A binder for this site on RNA polymerase sigma 70 from Eubacteriales faced a mixed chemical problem. The helical surface interleaves aromatic and aliphatic side chains, which favor burial, with acidic and basic ones, which are costly to remove from water without a polar partner. An 88-residue minibinder was varied against it, with each candidate built from and compared with the best design so far, termed the template. All structures were modeled, so every effect on binding described here is a prediction, not a measurement.

Target sequence: MENLIKKAKKGNEESFFELIEANKVALYKAAKSILNNDDDVADAMQETIISAYRNIKSLKDDSYFKTWLTKILINKCKDIMAKNKEVLILDNYKEEGYTQEFLSKFEIEDMLNSLSKEQKLVISLYYISQFNTREISEILKESEGTIKSRLSRARNKLRKNTQIIREV

Starting binder sequence: MRRSFREFFRSPFFNAILLARMSGDDELLEELRRAYREYLRNPDDPELYRRLRRVARRVLERRAGKSGLGGLFYRRFEESEAEYEEEQ

Here is the predicted structure of the unmutated complex.
Amino acid sequence: MENLIKKAKKGNEESFFELIEANKVALYKAAKSILNNDDDVADAMQETIISAYRNIKSLKDDSYFKTWLTKILINKCKDIMAKNKEVLILDNYKEEGYTQEFLSKFEIEDMLNSLSKEQKLVISLYYISQFNTREISEILKESEGTIKSRLSRARNKLRKNTQIIREV
Amino acid sequence: MRRSFREFFRSPFFNAILLARMSGDDELLEELRRAYREYLRNPDDPELYRRLRRVARRVLERRAGKSGLGGLFYRRFEESEAEYEEEQ
């Protein structure tokens, strides 16, 4: 990873996109926890990649690449949310999802949607992106205690909701 | 069905959309995004998938000689085309 970062900072485009490929799933999961549809997620990811491509030479500490990239993503997601402020989630996935044999899938989506956006985000950053709580604290600019508490509450809610609908 | 929505970010189509955005070719970008949305609504329709791949190929071909990114993404798309045609 750090060898790719050094090459990408020197202008090697293939190295840059190998870095992006290694992080695409983590970026997707983080954006999906904030944004309501895949078009917005794709927009946020693509704006993130473009911004990172243009600014990677300004990255001072190569060991922070993953954190730095994730901060860009979060900011792009916030920009999209600000444009969509007061627009409710009219996710056609929800309507499309339960028109057939989707009832158990719909209940699982309700479980995931019962988490706040902040809870979904910390779950994704911790389990998918594999950041520790100090790193998440830096990314979100919130105290590490707040991050730990939010993770605990999110895990408990998921456990209870899974138990509630496991019989279905 | 739920997994097919997730797999977009792992496909060569994401790369094609990214290059179209970077190039500023808004007409191709919107054509590609429209083809992708139509595919997602009916993912079992092979004509929609073929249309999506055709638009994506056009984007990648236009950009293949413009930068190393275009060349990289075009090679990756060609490899996925070979795999797709073997399975047909």

The starting binder could not be placed reliably on the target. Replacements always refer to binder residues.

## Candidate 1

F5Y with R21Y gave a poorer predicted binder than the starting template. The first replacement added a hydroxyl to a ring in the N-terminal loop, and the second exchanged a flexible cation in helix 1 for an aromatic group. Neither design had a dependable pose, so contacts could not explain the result.

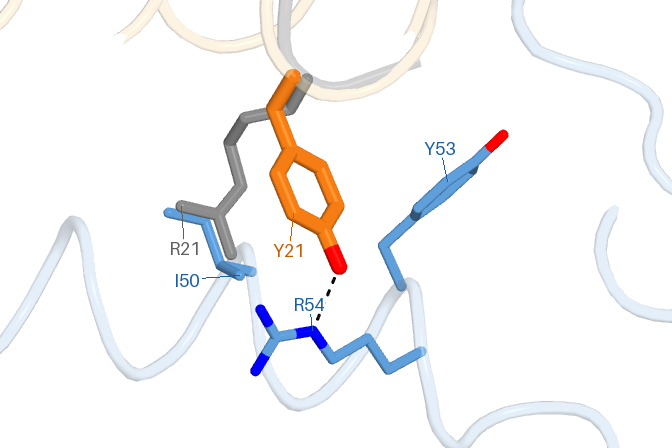
R21Y near target I50, Y53 and R54, with the old binder laid onto the new pose; the old side chain is gray, the new one orange and the target's residues blue. These views use one predicted model apiece and draw its polar contacts as dashes; the text goes by what most predictions agree on, which may be fewer bonds.

## Candidate 2

With R2P and R33F, predicted affinity fell. Proline restricted the backbone of the N-terminal loop, phenylalanine added a hydrophobic ring to helix 2, and each removed a positive charge. The binding mode remained uncertain and offered no structural explanation.

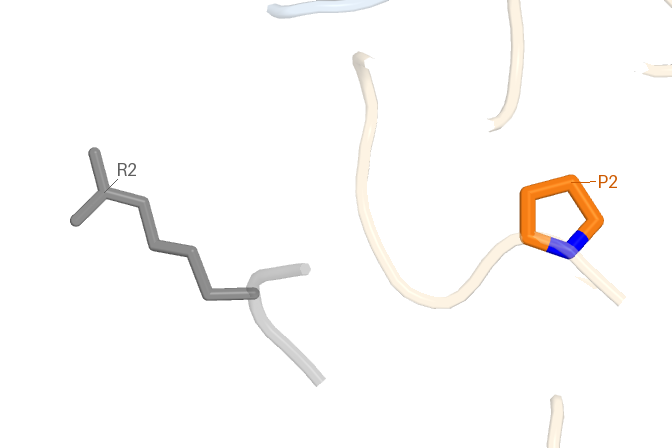
R2P, with the old binder laid onto the new pose and no target residue close enough to be drawn.

## Candidate 3

The pair R6K and F73K was predicted to be deleterious. The loop replacement at position 6 conserved charge, whereas that at position 73 turned an aromatic residue of helix 4 into a cation. Without a credible pose, neither could be tied to a lost interaction.

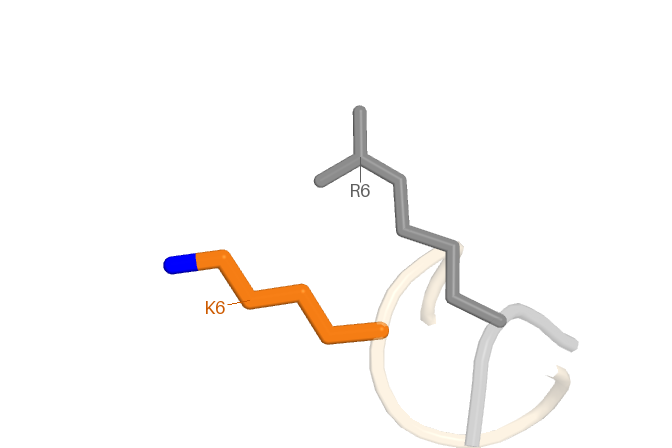
R6K, with the old binder laid onto the new pose and no target residue within drawing range.

## Candidate 4

L18V combined with R21I came out behind in the prediction. Both put β-branched residues into helix 1, where they are generally less favorable to helix formation than leucine or arginine. The placement on the target was again unresolved, leaving the cause open.

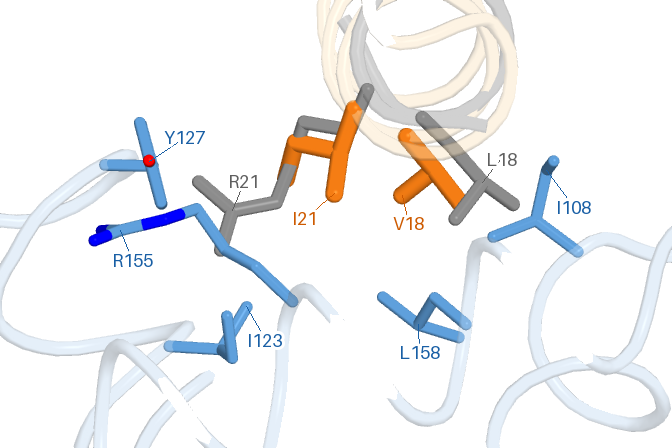
R21I and L18V with target I108, I123, Y127, R155 and L158, the old binder laid onto the new pose.

## Candidate 5

Predicted binding was weaker after F14A and N15A. These replacements reduced a phenyl-bearing side chain and its amide neighbor in helix 1 to methyl groups. That left less to offer for either burial or hydrogen bonding, although the models were too uncertain to show whether this mattered.

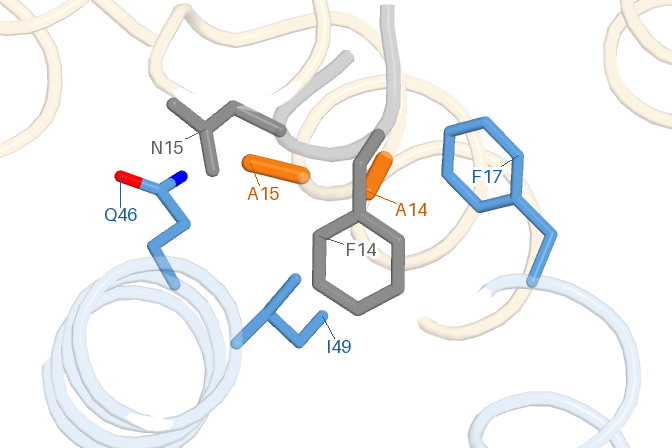
F14A and N15A with target F17, Q46 and I49, the old binder laid onto the new pose.

## Candidate 6

N15D with L72I produced a far better predicted binder. Where the template had lacked a defined pose, D15 in helix 1 now formed a salt bridge with target K24, and I72 in helix 4 rested against target E14 and F17.

Aspartate has nearly the shape of asparagine but carries a charge complementary to lysine, while isoleucine presents the same bulk as leucine with different branching. An ion pair and a better nonpolar fit may together have settled the binder, but their contributions were not separated. This candidate became the template.

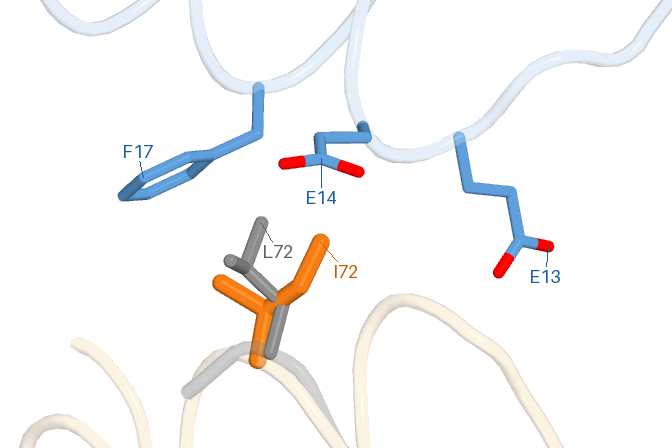
L72I with target E13, E14 and F17.

## Candidate 7

Predicted affinity rose with I17G and F73Y. Binder position 17, in helix 1, only grazed target Q46 as either isoleucine or glycine. In helix 4, Y73 kept the contact that F73 had made with target F17, as suited a replacement that preserved the ring.

The new interactions arose elsewhere. Binder R21 settled against target D43, while R33 and R37 in helix 2 formed salt bridges with target D43 and D39, respectively. Removing the isoleucine side chain may have let these arginines approach the acidic patch, although neither replacement was tested alone. Both were carried into the new template.

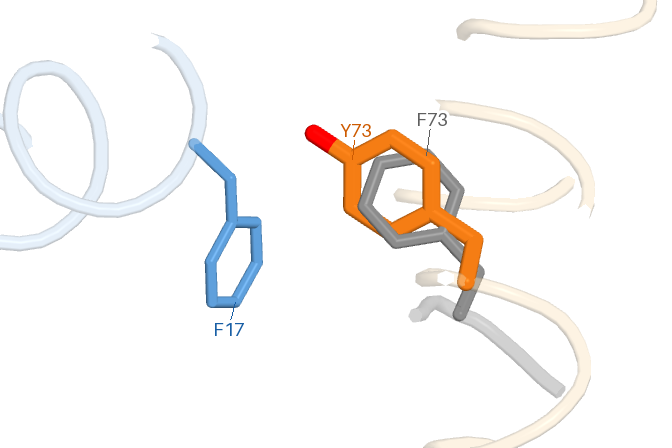
F73Y beside target F17.

## Candidate 8

R10N, F14V and V59G together were predicted to be strongly deleterious, and the model no longer settled on a pose. In the template, loop residue R10 had only brushed target V25, and V59 in helix 3 had no consistent target contact. F14, by contrast, had nestled among target K24, A42, M45, Q46 and I49, with a backbone hydrogen bond to Q46.

Valine was probably too short to fill that largely nonpolar space. Glycine could also have destabilized helix 3, so the loss could not be assigned to position 14 alone.

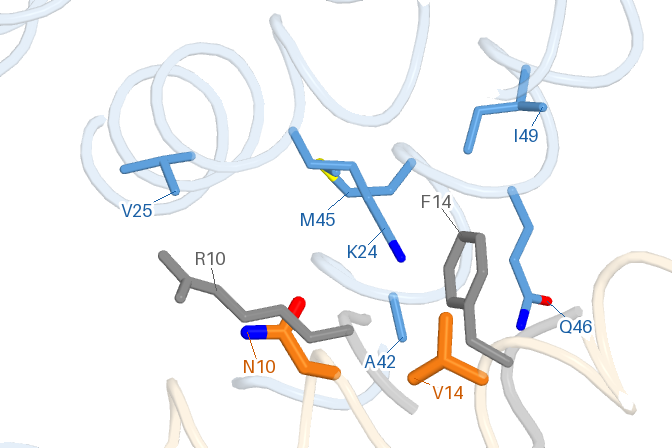
F14V and R10N with target K24, V25, A42, M45, Q46 and I49.

## Candidate 9

The combination of L18V, G70A and R75K came out ahead in the prediction. V18 retained the contacts of L18 with target Q46, I49 and I50, indicating that a smaller aliphatic group could serve this patch. In helix 4, position 70 had no persistent target contact before or after, and K75 gave up the salt bridge from R75 to target E14. Binder G68 also lost a backbone hydrogen bond to target E13, and L69 lost contact with the same residue.

These contacts did not account for the gain; alanine may have steadied helix 4 relative to glycine. L18V had also been part of candidate 4, but with a different partner and template, so its own effect remained unknown. All three replacements entered the template.

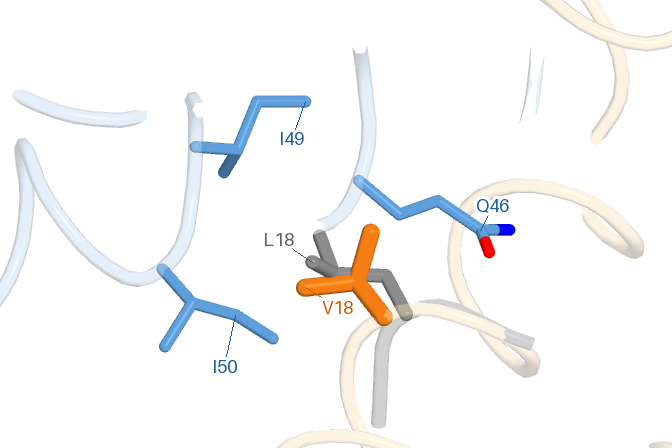
L18V against target Q46, I49 and I50.

## Candidate 10

D15Y and R76N made predicted binding much weaker. D15 had paired with target K24 despite lying near the like charge of target E21. Y15 instead hydrogen-bonded to E21, while position 76 in helix 4 stayed against target F17 as asparagine.

The pose shifted: binder F9 lost its backbone hydrogen bond to target K24 and its contact with V25, and binder F14 also left K24. New contacts from binder F5 and F8 to target Y28 did not compensate. The salt bridge therefore appeared to be worth more than relief of the nearby repulsion, though R76N may have contributed.

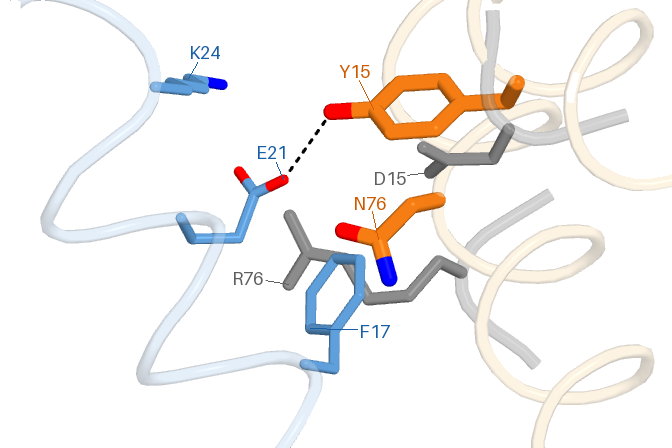
D15Y and R76N with target F17, E21 and K24.

## Candidate 11

F8R, R37E and Y73E yielded a far poorer predicted binder, with no reliable placement on the target. In the template, loop residue F8 had covered target A42, R37 had paired with target D39, and Y73 had leaned on target F17.

The replacements put charges at two nonpolar contacts and reversed the charge facing an aspartate. Any of these could have been disruptive. At position 73, the result was consistent with candidate 3, in which a charged residue also replaced the ring.

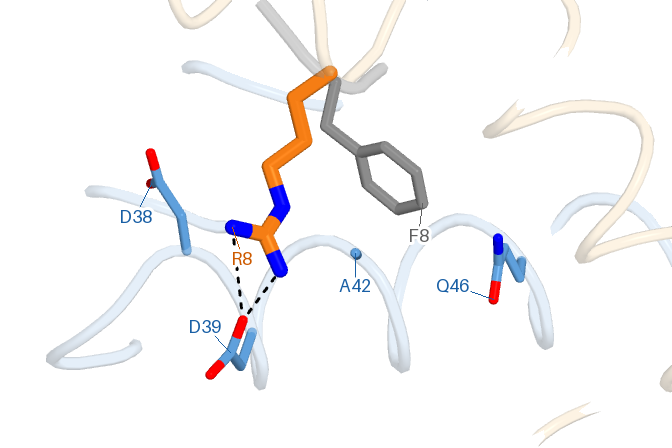
F8R with target D38, D39, A42 and Q46.

## Candidate 12

Predicted affinity fell sharply with F14V and R76M. Of the broad set of target residues reached by F14, valine kept only A42, and the backbone hydrogen bond to target Q46 disappeared. M76 still touched target F17, as the arginine had.

The binder shifted, bringing its F5 and F8 against target Y28. Binder F9 lost its hydrogen bond to target K24 and its contact with M45, and binder R21 left target D43. Together with candidate 8, this suggested that the large ring at position 14 held the surrounding interface in register, although F14V was never tested alone.

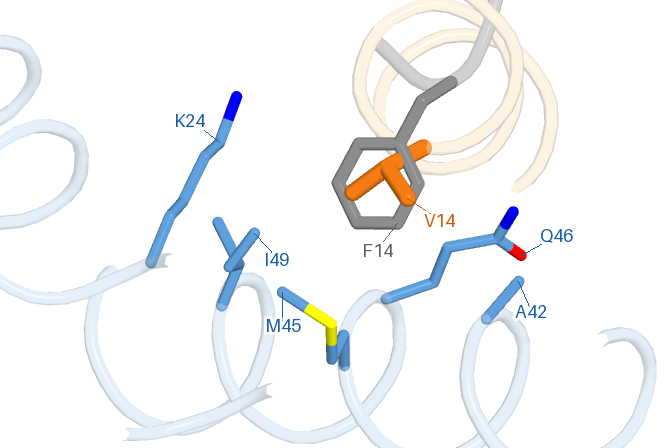
F14V with target K24, A42, M45, Q46 and I49.

## Candidate 13

The set F14Y, M22F and I72L finished far behind in the prediction. Y14 kept target M45, I49 and the backbone hydrogen bond to Q46, but no longer packed against K24, A42 or Q46. In helix 1, F22 contacted target I50 and Y53 as M22 had, but lacked its backbone hydrogen bond to R54. L72 retained target E14 and F17 while losing E13.

Added contacts from binder F5 to target Y28 and from binder R37 to target D39 did not offset these losses. Each replacement preserved broad chemical character, which suggested that exact shape mattered, and the tyrosine hydroxyl may have fitted poorly in the space around position 14.

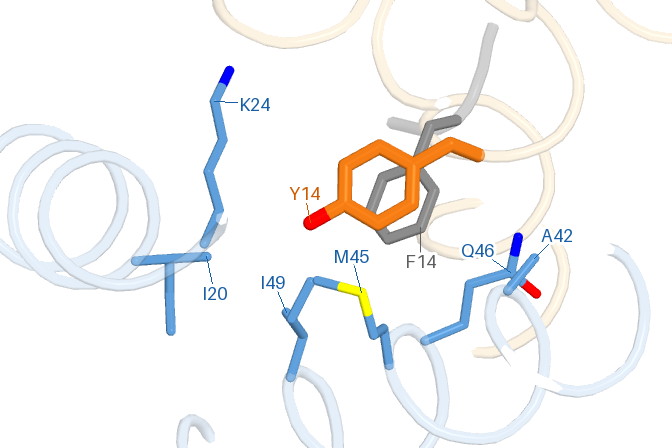
F14Y with target I20, K24, A42, M45, Q46 and I49.

## Candidate 14

F9I paired with R76M was predicted to be markedly deleterious. In the loop, F9 had spread across target K24, V25, Y28 and M45. Isoleucine kept Y28, M45 and the backbone hydrogen bond to K24, but its packing no longer extended to K24 or V25. Binder F8 also left target A42, while F5 moved against target Y28, D38 and V41.

The smaller side chain probably covered this patch less well than a flat ring. M76 again preserved the contact with target F17, but R76M was shared with candidate 12, so a cost from losing the arginine could not be excluded.

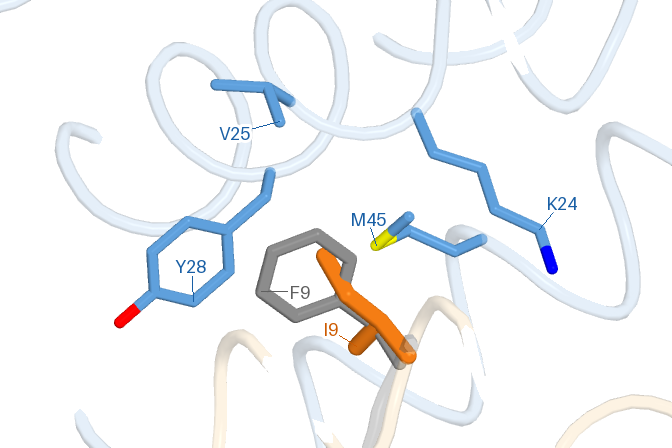
F9I with target K24, V25, Y28 and M45.

## Candidate 15

With R21G and I72R, predicted binding was far weaker. R21 had lain along target D43, Q46, E47 and I50, forming salt bridges with both acids and a hydrogen bond to Q46. Glycine made only a backbone hydrogen bond to target R54. R72 exchanged the packing of I72 against target E13, E14 and F17 for a salt bridge with E14.

The pose changed, moving binder V18 and M22 onto target F17 and breaking the pairing of binder D15 with target K24. The new ion pair apparently could not make up for removing side chains that secured separate parts of the site.

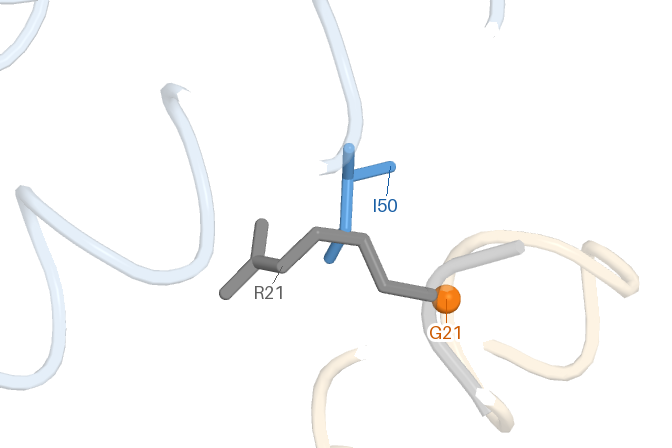
R21G near target I50, with the old binder laid onto the new pose.

## The best design and the preferences of the site

Candidate 9 was the best design overall, a far better predicted binder than the starting sequence, and its interface was modeled with confidence. It carried N15D, I17G, L18V, G70A, L72I, F73Y and R75K.

Final binder sequence: MRRSFREFFRSPFFDAGVLARMSGDDELLEELRRAYREYLRNPDDPELYRRLRRVARRVLERRAGKSGLAGIYYKRFEESEAEYEEEQ

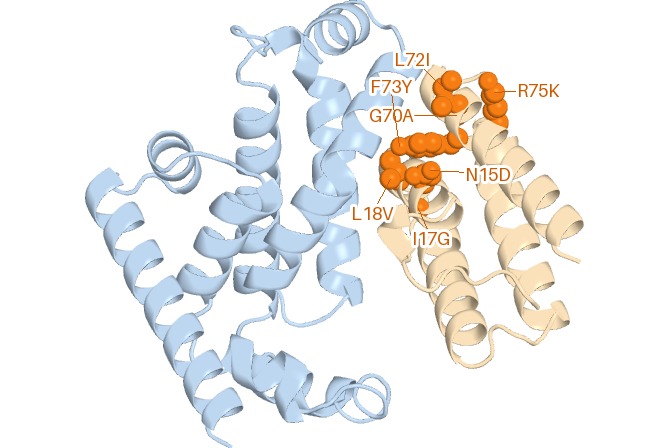
The whole final complex, with the target pale blue, the binder pale orange and the side chains that differ from the start shown as orange spheres.

Because replacements were made in groups, preferences at single positions remained inferences. The predictions favored a hydrophobic center, with phenylalanine at binder position 14 among target A42, M45 and I49, and at loop positions 8 and 9 over target A42 and the V25/Y28 patch. Aliphatic V18 and M22 extended this surface across target I49, I50 and Y53. In helix 4, the favored arrangement set L69 against target F16 and Y53, and gathered I72, an aromatic residue at 73 and R76 around target F17.

Around this center, the predictions favored complementary charges: aspartate at binder position 15 for target K24, and arginines at 21, 33 and 37 for the acidic patch of target D39, D43 and E47. They disfavored candidates that shrank the rings at 9 or 14, added a hydroxyl at 14, placed charges at 8, 72 or 73, replaced R76, or removed or reversed the paired charges.